Substitutions in a nanobody directed at an archaeal DsrE family protein

The target, a DsrE family protein from Archaea: MLMASRVLVIVATGDREKALAGLMYAKNASKYGWVEDVKLILFGPSERLAAEDEEVGGRVRELSHLHPYACKAVSDRYETSERLRELGVEVEYVGSIVSRFIKEGYTPLVW

The starting nanobody, numbered sequentially rather than by an antibody scheme: QVQLVESGGGPVEAGGSLRLSCAASGRTDDIFAMAWFRQAPGKEREFLSVLFWASGYTSIADSVKGRFTMSRDPAKITVYLQMNGLKPEDTAVYYCAANTNPYGSNYDGEKYYDDWGQGTQVTVSS

All structures and binding outcomes here are computed predictions, not measurements.

1. For the asparagine 106 to glycine variant, the predicted binding affinity declines. The nanobody's Asn106, in CDR3, has no lasting contact with the target, and the variant yields no reliable bound structure, so the contacts do not explain the loss. The starting design remains the incumbent, the best design so far, on which each new variant is built.

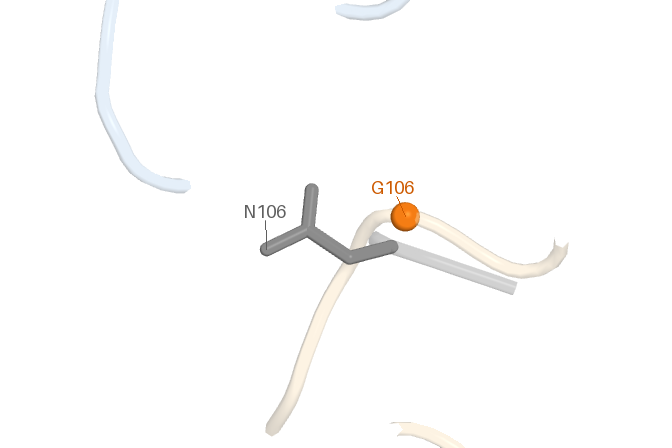
Asparagine 106 to glycine, with the old side chain gray and the new one orange; target residues, blue in these close-ups, are too distant to appear here. Only one of the repeated predictions is pictured each time, with dashes for its possible hydrogen bonds; the text counts only contacts that most of the models share.

2. With serine 55 to tyrosine, predicted binding comes out much weaker than for the incumbent. In CDR2, Ser55 hydrogen-bonds to the target's Ser64 and, through its backbone, to Arg61, both on one helix. The variant cannot be placed on the target with any certainty. In this arrangement a bulky ring may be unable to fit where the small hydroxyl does, and Ser55 stays.

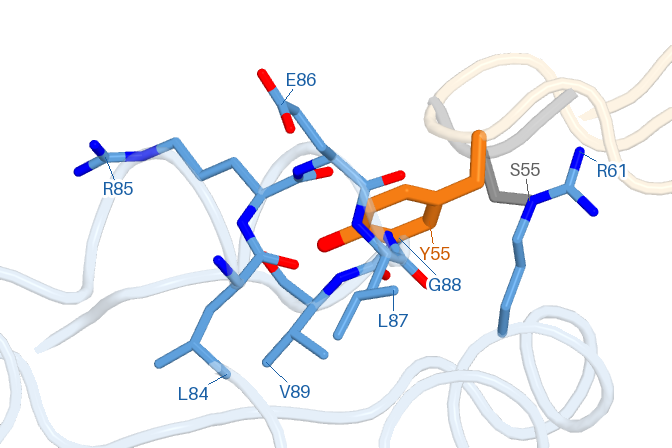
Serine 55 to tyrosine, overlaid on the earlier pose near target Arg61 and the stretch from Leu84 to Val89.

3. Once alanine 54 to valine and proline 102 to isoleucine are introduced, the nanobody is predicted to bind far more loosely. Ala54 in CDR2 only grazes the target's Arg85, Glu86 and Gly88, while Pro102 in CDR3 rests against target His67. No dependable complex emerges. Losing proline may relax the loop, or valine may crowd its neighbors, but the effects cannot be separated. Neither is kept.

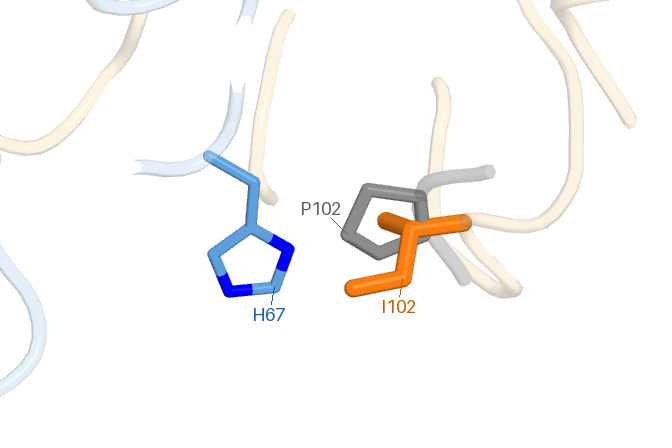
Proline 102 to isoleucine, overlaid on the earlier pose beside target His67.

4. For the serine 105 to tryptophan variant, the computed affinity falls. Ser105 in CDR3 lies at the edge of contact with the target's Ser30, Glu36 and His65. Tryptophan offers much more surface for packing, yet the variant finds no well-defined placement, which suggests there is too little room for its rings. The incumbent stands.

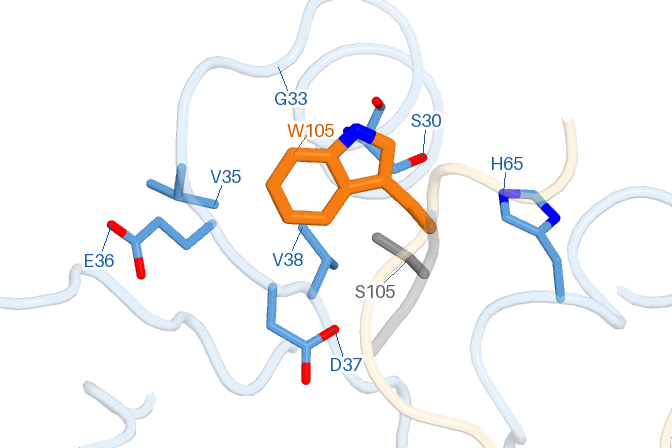
Serine 105 to tryptophan, near target Ser30, His65 and the stretch from Val35 to Val38.

5. With phenylalanine 32 to isoleucine and proline 102 to serine, modelled binding is weaker than for the incumbent. Phe32 in CDR1 and Pro102 in CDR3 both lean on the target's His67. The variant removes both rings, and its position on the target becomes uncertain. Poorer packing around the histidine is a plausible cause, though neither substitution is tested alone. Both are discarded.

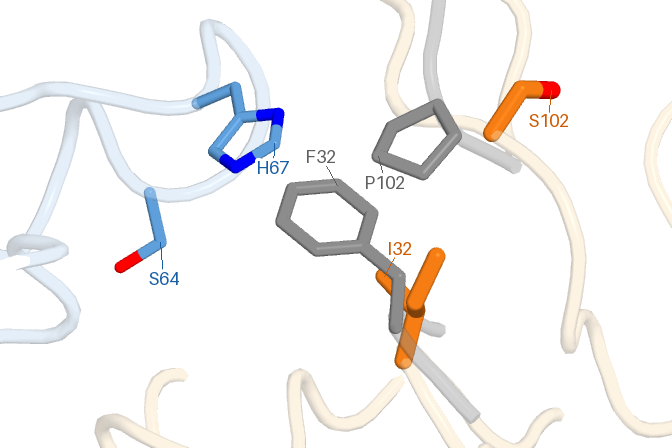
Phenylalanine 32 to isoleucine and proline 102 to serine, with target Ser64 and His67.

6. Once serine 55 to tryptophan and tyrosine 107 to asparagine are made, the nanobody is expected to hold the target much more loosely. The first takes away the hydroxyl that can bond to target Ser64, and the second removes a CDR3 ring that lies against target His65. No trustworthy bound structure results. Either added bulk or lost aromatic packing could be responsible, and the incumbent is unchanged.

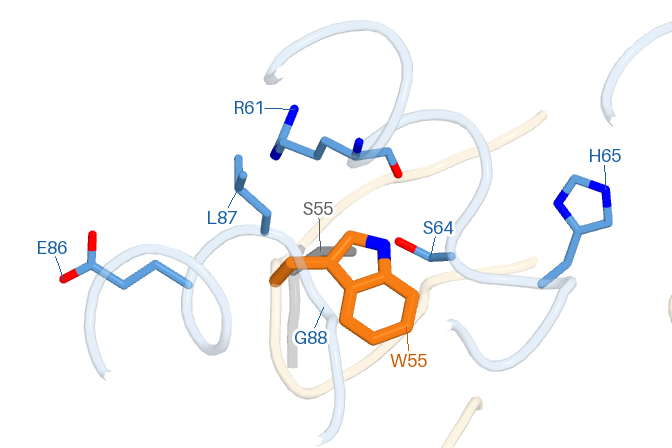
Serine 55 to tryptophan, overlaid on the earlier pose near target Arg61, Ser64, His65 and Glu86 to Gly88.

7. For the variant combining tyrosine 57 to leucine with glycine 104 to tryptophan, the predicted affinity drops sharply. Tyr57 in CDR2 lies across the target's Arg61 and Glu62, and Gly104 in CDR3 just brushes target Asp37, Lys39 and His65. The variant has no settled binding position. Leucine lacks the flat face and hydroxyl that suit charged neighbors, and tryptophan may obstruct the loop's approach, but the blame cannot be divided. Neither is retained.

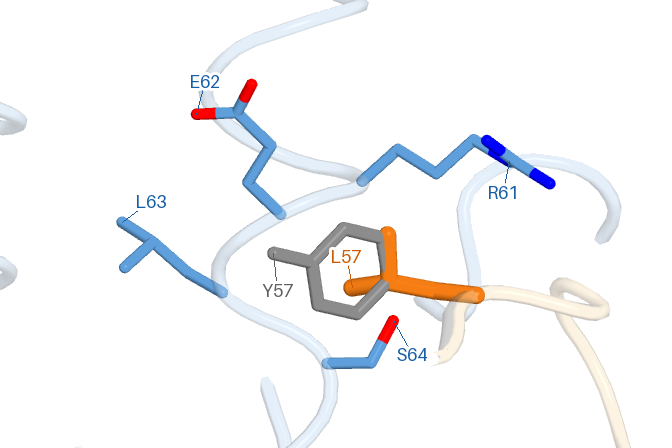
Tyrosine 57 to leucine, overlaid on the earlier pose beside target Arg61 to Ser64.

8. With aspartate 108 to asparagine, predicted binding comes out stronger than for the incumbent. Neither residue makes a persistent target contact from this CDR3 position, so no direct interaction accounts for the gain. The substitution removes a negative charge while preserving size, which might alter the loop's preferred shape or ease its approach to acidic target residues. This variant becomes the incumbent.

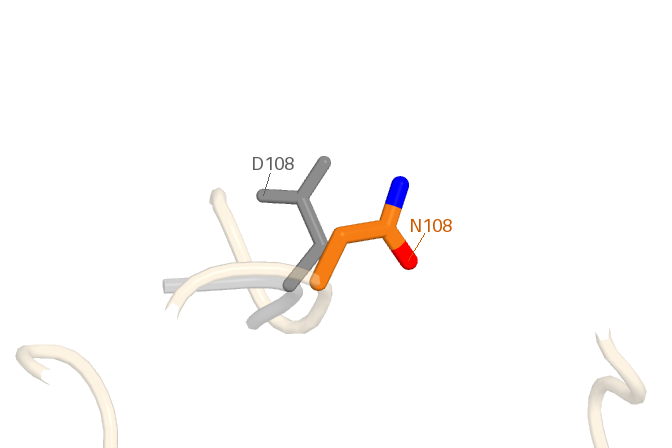
Aspartate 108 to asparagine, with no target residue near enough to be drawn.

9. Once asparagine 106 to glycine is made in this background, the nanobody is predicted to bind far more tightly. Asn106 has no stable contact, whereas Gly106 forms a main-chain hydrogen bond with the backbone of the target's Ser30, on a helix. The nanobody's Pro102 meanwhile leaves target His67. Glycine's flexibility and lack of a side chain probably let the two backbones meet. The same substitution is unfavorable in variant 1, which differs only in having Asp108, so its benefit appears to depend on Asn108. The new incumbent carries both.

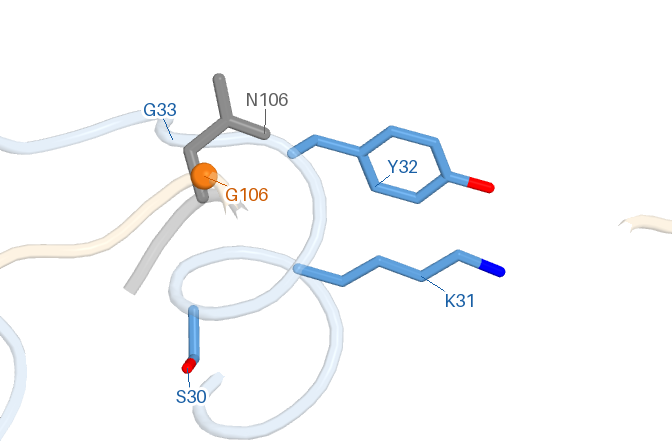
Asparagine 106 to glycine, with the earlier nanobody overlaid on the new pose beside target Ser30 to Gly33.

10. For the serine 105 to threonine variant, the computed affinity holds steady. In the incumbent, Ser105 sits against the target's Ser30, hydrogen-bonds to the backbone of Val35 and Glu36, and also pairs its own backbone with that of Glu36. Threonine keeps most of this, giving up the side-chain bond to Glu36 while adding packing against Glu36 and Asp37. The exchange seems to be even, and Ser105 stays.

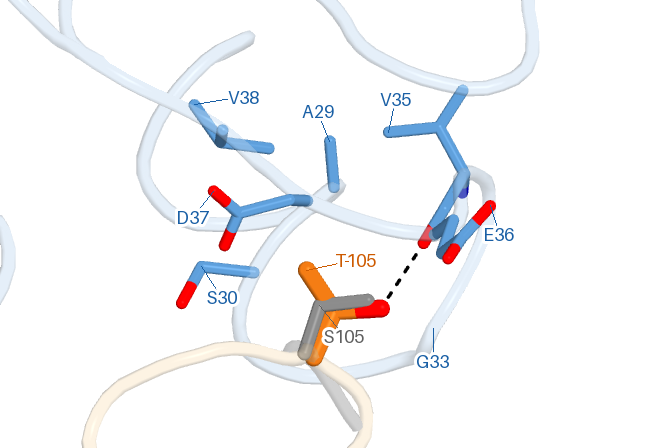
Serine 105 to threonine, among target Ala29, Ser30, Gly33 and Val35 to Val38.

11. With glycine 106 to tryptophan and tyrosine 107 to phenylalanine, modelled binding is much weaker than for the incumbent. Gly106 bonds to the backbone of target Ser30, and Tyr107 now lies against target Ser30 and Lys31, with main-chain hydrogen bonds to both. No reliable complex is obtained. A large side chain at 106 would plausibly push the backbones apart, but the missing tyrosine hydroxyl may also matter. Both substitutions are set aside.

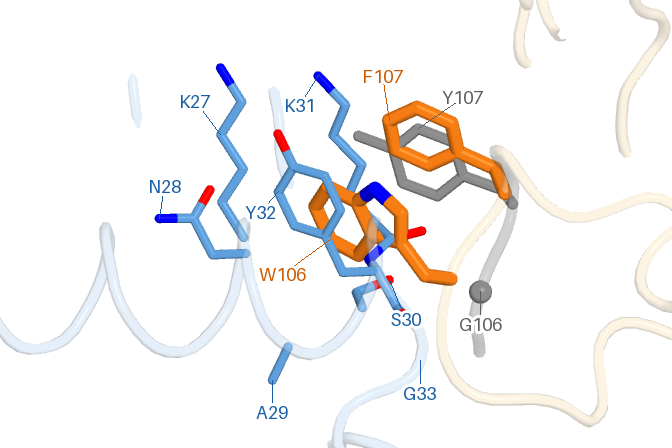
Glycine 106 to tryptophan and tyrosine 107 to phenylalanine, overlaid on the earlier pose along target Lys27 to Gly33.

12. Once alanine 54 to arginine and serine 55 to tyrosine are introduced, the nanobody is expected to bind more tightly. Ala54 has no regular contact by this stage, and Arg54 only skims the target's His67. Tyr55 trades serine's hydrogen bond to target Ser64 for packing against Ser64 and Gly88, where the absence of a side chain can let a ring lie close. Tyrosine alone fares badly in variant 2, so Arg54 or the altered CDR3 may be what accommodates it here. Neither substitution can take sole credit, and both enter the incumbent.

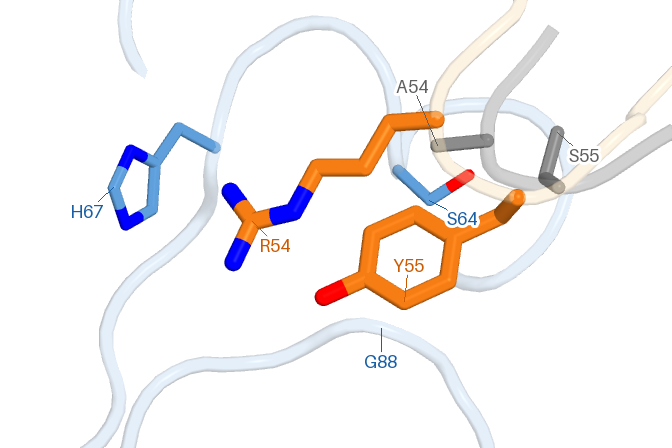
Alanine 54 to arginine and serine 55 to tyrosine, with target Ser64, His67 and Gly88.

13. For the phenylalanine 52 to threonine variant, the predicted affinity declines steeply. Phe52 in CDR2 rests on the target's His65, and with threonine the model finds no convincing way to bind. A short polar side chain probably cannot replace the broad contact between two rings. Phe52 is kept.

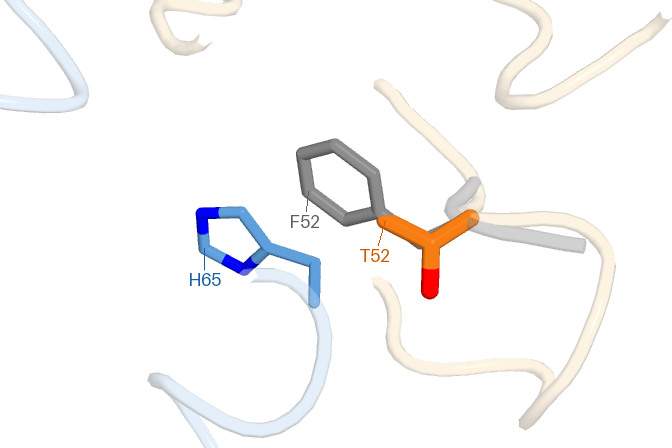
Phenylalanine 52 to threonine, overlaid on the earlier pose beside target His65.

14. With tyrosine 107 to arginine, computed binding comes out far weaker than for the incumbent. Tyr107 covers the target's Ser30 and Lys31 and shares a main-chain hydrogen bond with Lys31. The arginine variant has no dependable placement. It may lose the ring's packing while bringing positive charge close to target Lys27 and Lys31. The incumbent remains.

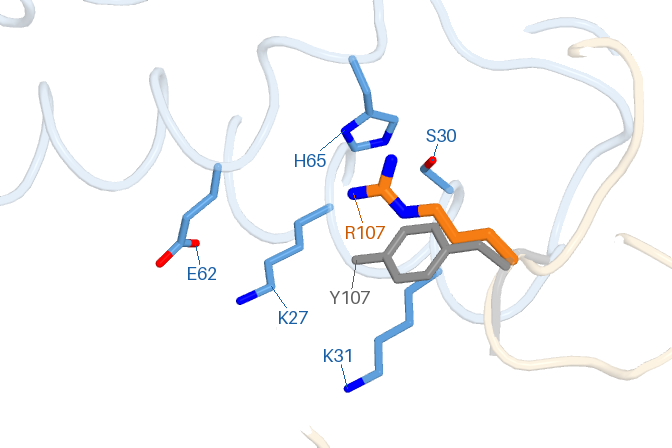
Tyrosine 107 to arginine, overlaid on the earlier pose near target Lys27, Ser30, Lys31, Glu62 and His65.

15. Once glycine 104 to lysine is made, the nanobody is predicted to bind more loosely. The backbone of Gly104 hydrogen-bonds to the target's Asp37, on a strand. Lysine loses that bond and scarcely reaches Glu36 and Asp37, despite their opposite charge. The nanobody's neighboring Tyr103 also loses its hydrogen bonds to target Arg6 and Glu36 and its packing on Arg6. New contacts from Pro102 and Tyr103 to target Lys39 apparently do not compensate. The side chain seems to displace the loop, and Gly104 stays.

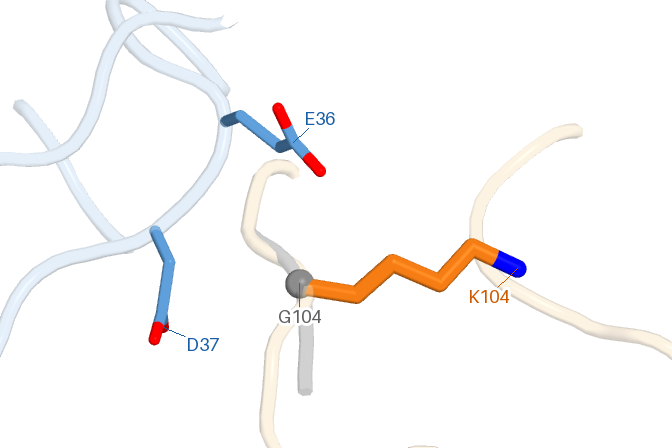
Glycine 104 to lysine, beside target Glu36 and Asp37.

16. For the serine 105 to glutamate variant, the modelled affinity falls sharply. Ser105 nestles against target Ser30 and bonds to the backbone of Val35 and Glu36, whereas the glutamate variant gives no credible bound structure. Glutamate is longer, cannot donate serine's hydrogen bonds, and would bring negative charge near target Glu36 and Asp37. Together with the threonine and tryptophan variants, this suggests a site suited to a small hydroxyl-bearing residue. The incumbent is retained.

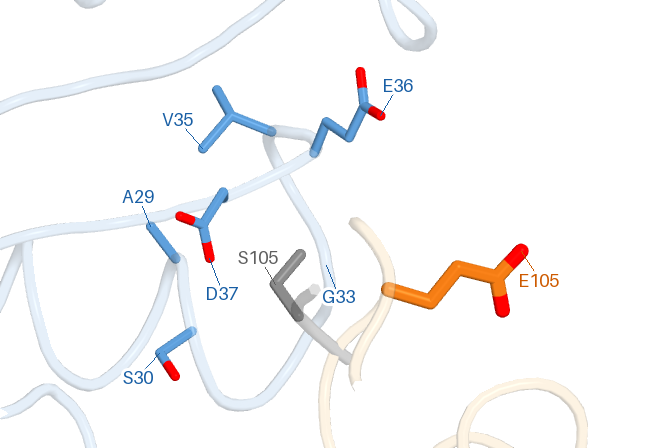
Serine 105 to glutamate, overlaid on the earlier pose near target Ala29, Ser30, Gly33 and Val35 to Asp37.

The best design overall is variant 12, which carries alanine 54 to arginine, serine 55 to tyrosine, asparagine 106 to glycine and aspartate 108 to asparagine. Its interface is modelled with confidence, and it is predicted to bind far more strongly than the starting nanobody.

Its sequence is: QVQLVESGGGPVEAGGSLRLSCAASGRTDDIFAMAWFRQAPGKEREFLSVLFWRYGYTSIADSVKGRFTMSRDPAKITVYLQMNGLKPEDTAVYYCAANTNPYGSGYNGEKYYDDWGQGTQVTVSS

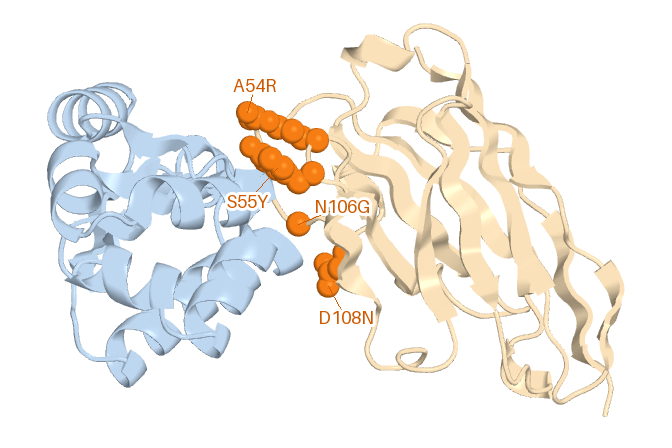
The final complex, with the target pale blue, the nanobody pale orange and the side chains that differ from the start as orange spheres.

Against this target, the predictions favor a CDR3 that brings its backbone close to the stretch from Ser30 to Asp37. That means glycine at nanobody positions 104 and 106, bonding to target Asp37 and Ser30, with serine or threonine between them. Tyrosines flank this compact segment: Tyr103 engages the target's Arg6, Glu36 and Asp37, and Tyr107 covers Ser30 and Lys31. Neutral asparagine is preferred to aspartate at 108, and in the final complex it bonds to the backbone of target Lys31 and rests against Lys31 and Tyr32.

The favored design meets a second patch with aromatic rings: Phe32 and Phe52 on the target's His65, Tyr57 on Glu62, and Tyr55 on Ser64 and Gly88, the last supported only alongside Arg54 and the revised CDR3. The predictions argue against long or bulky side chains at 104 to 106, against giving up the rings at 52 and 107, and against adding a charge merely because an opposite one lies nearby.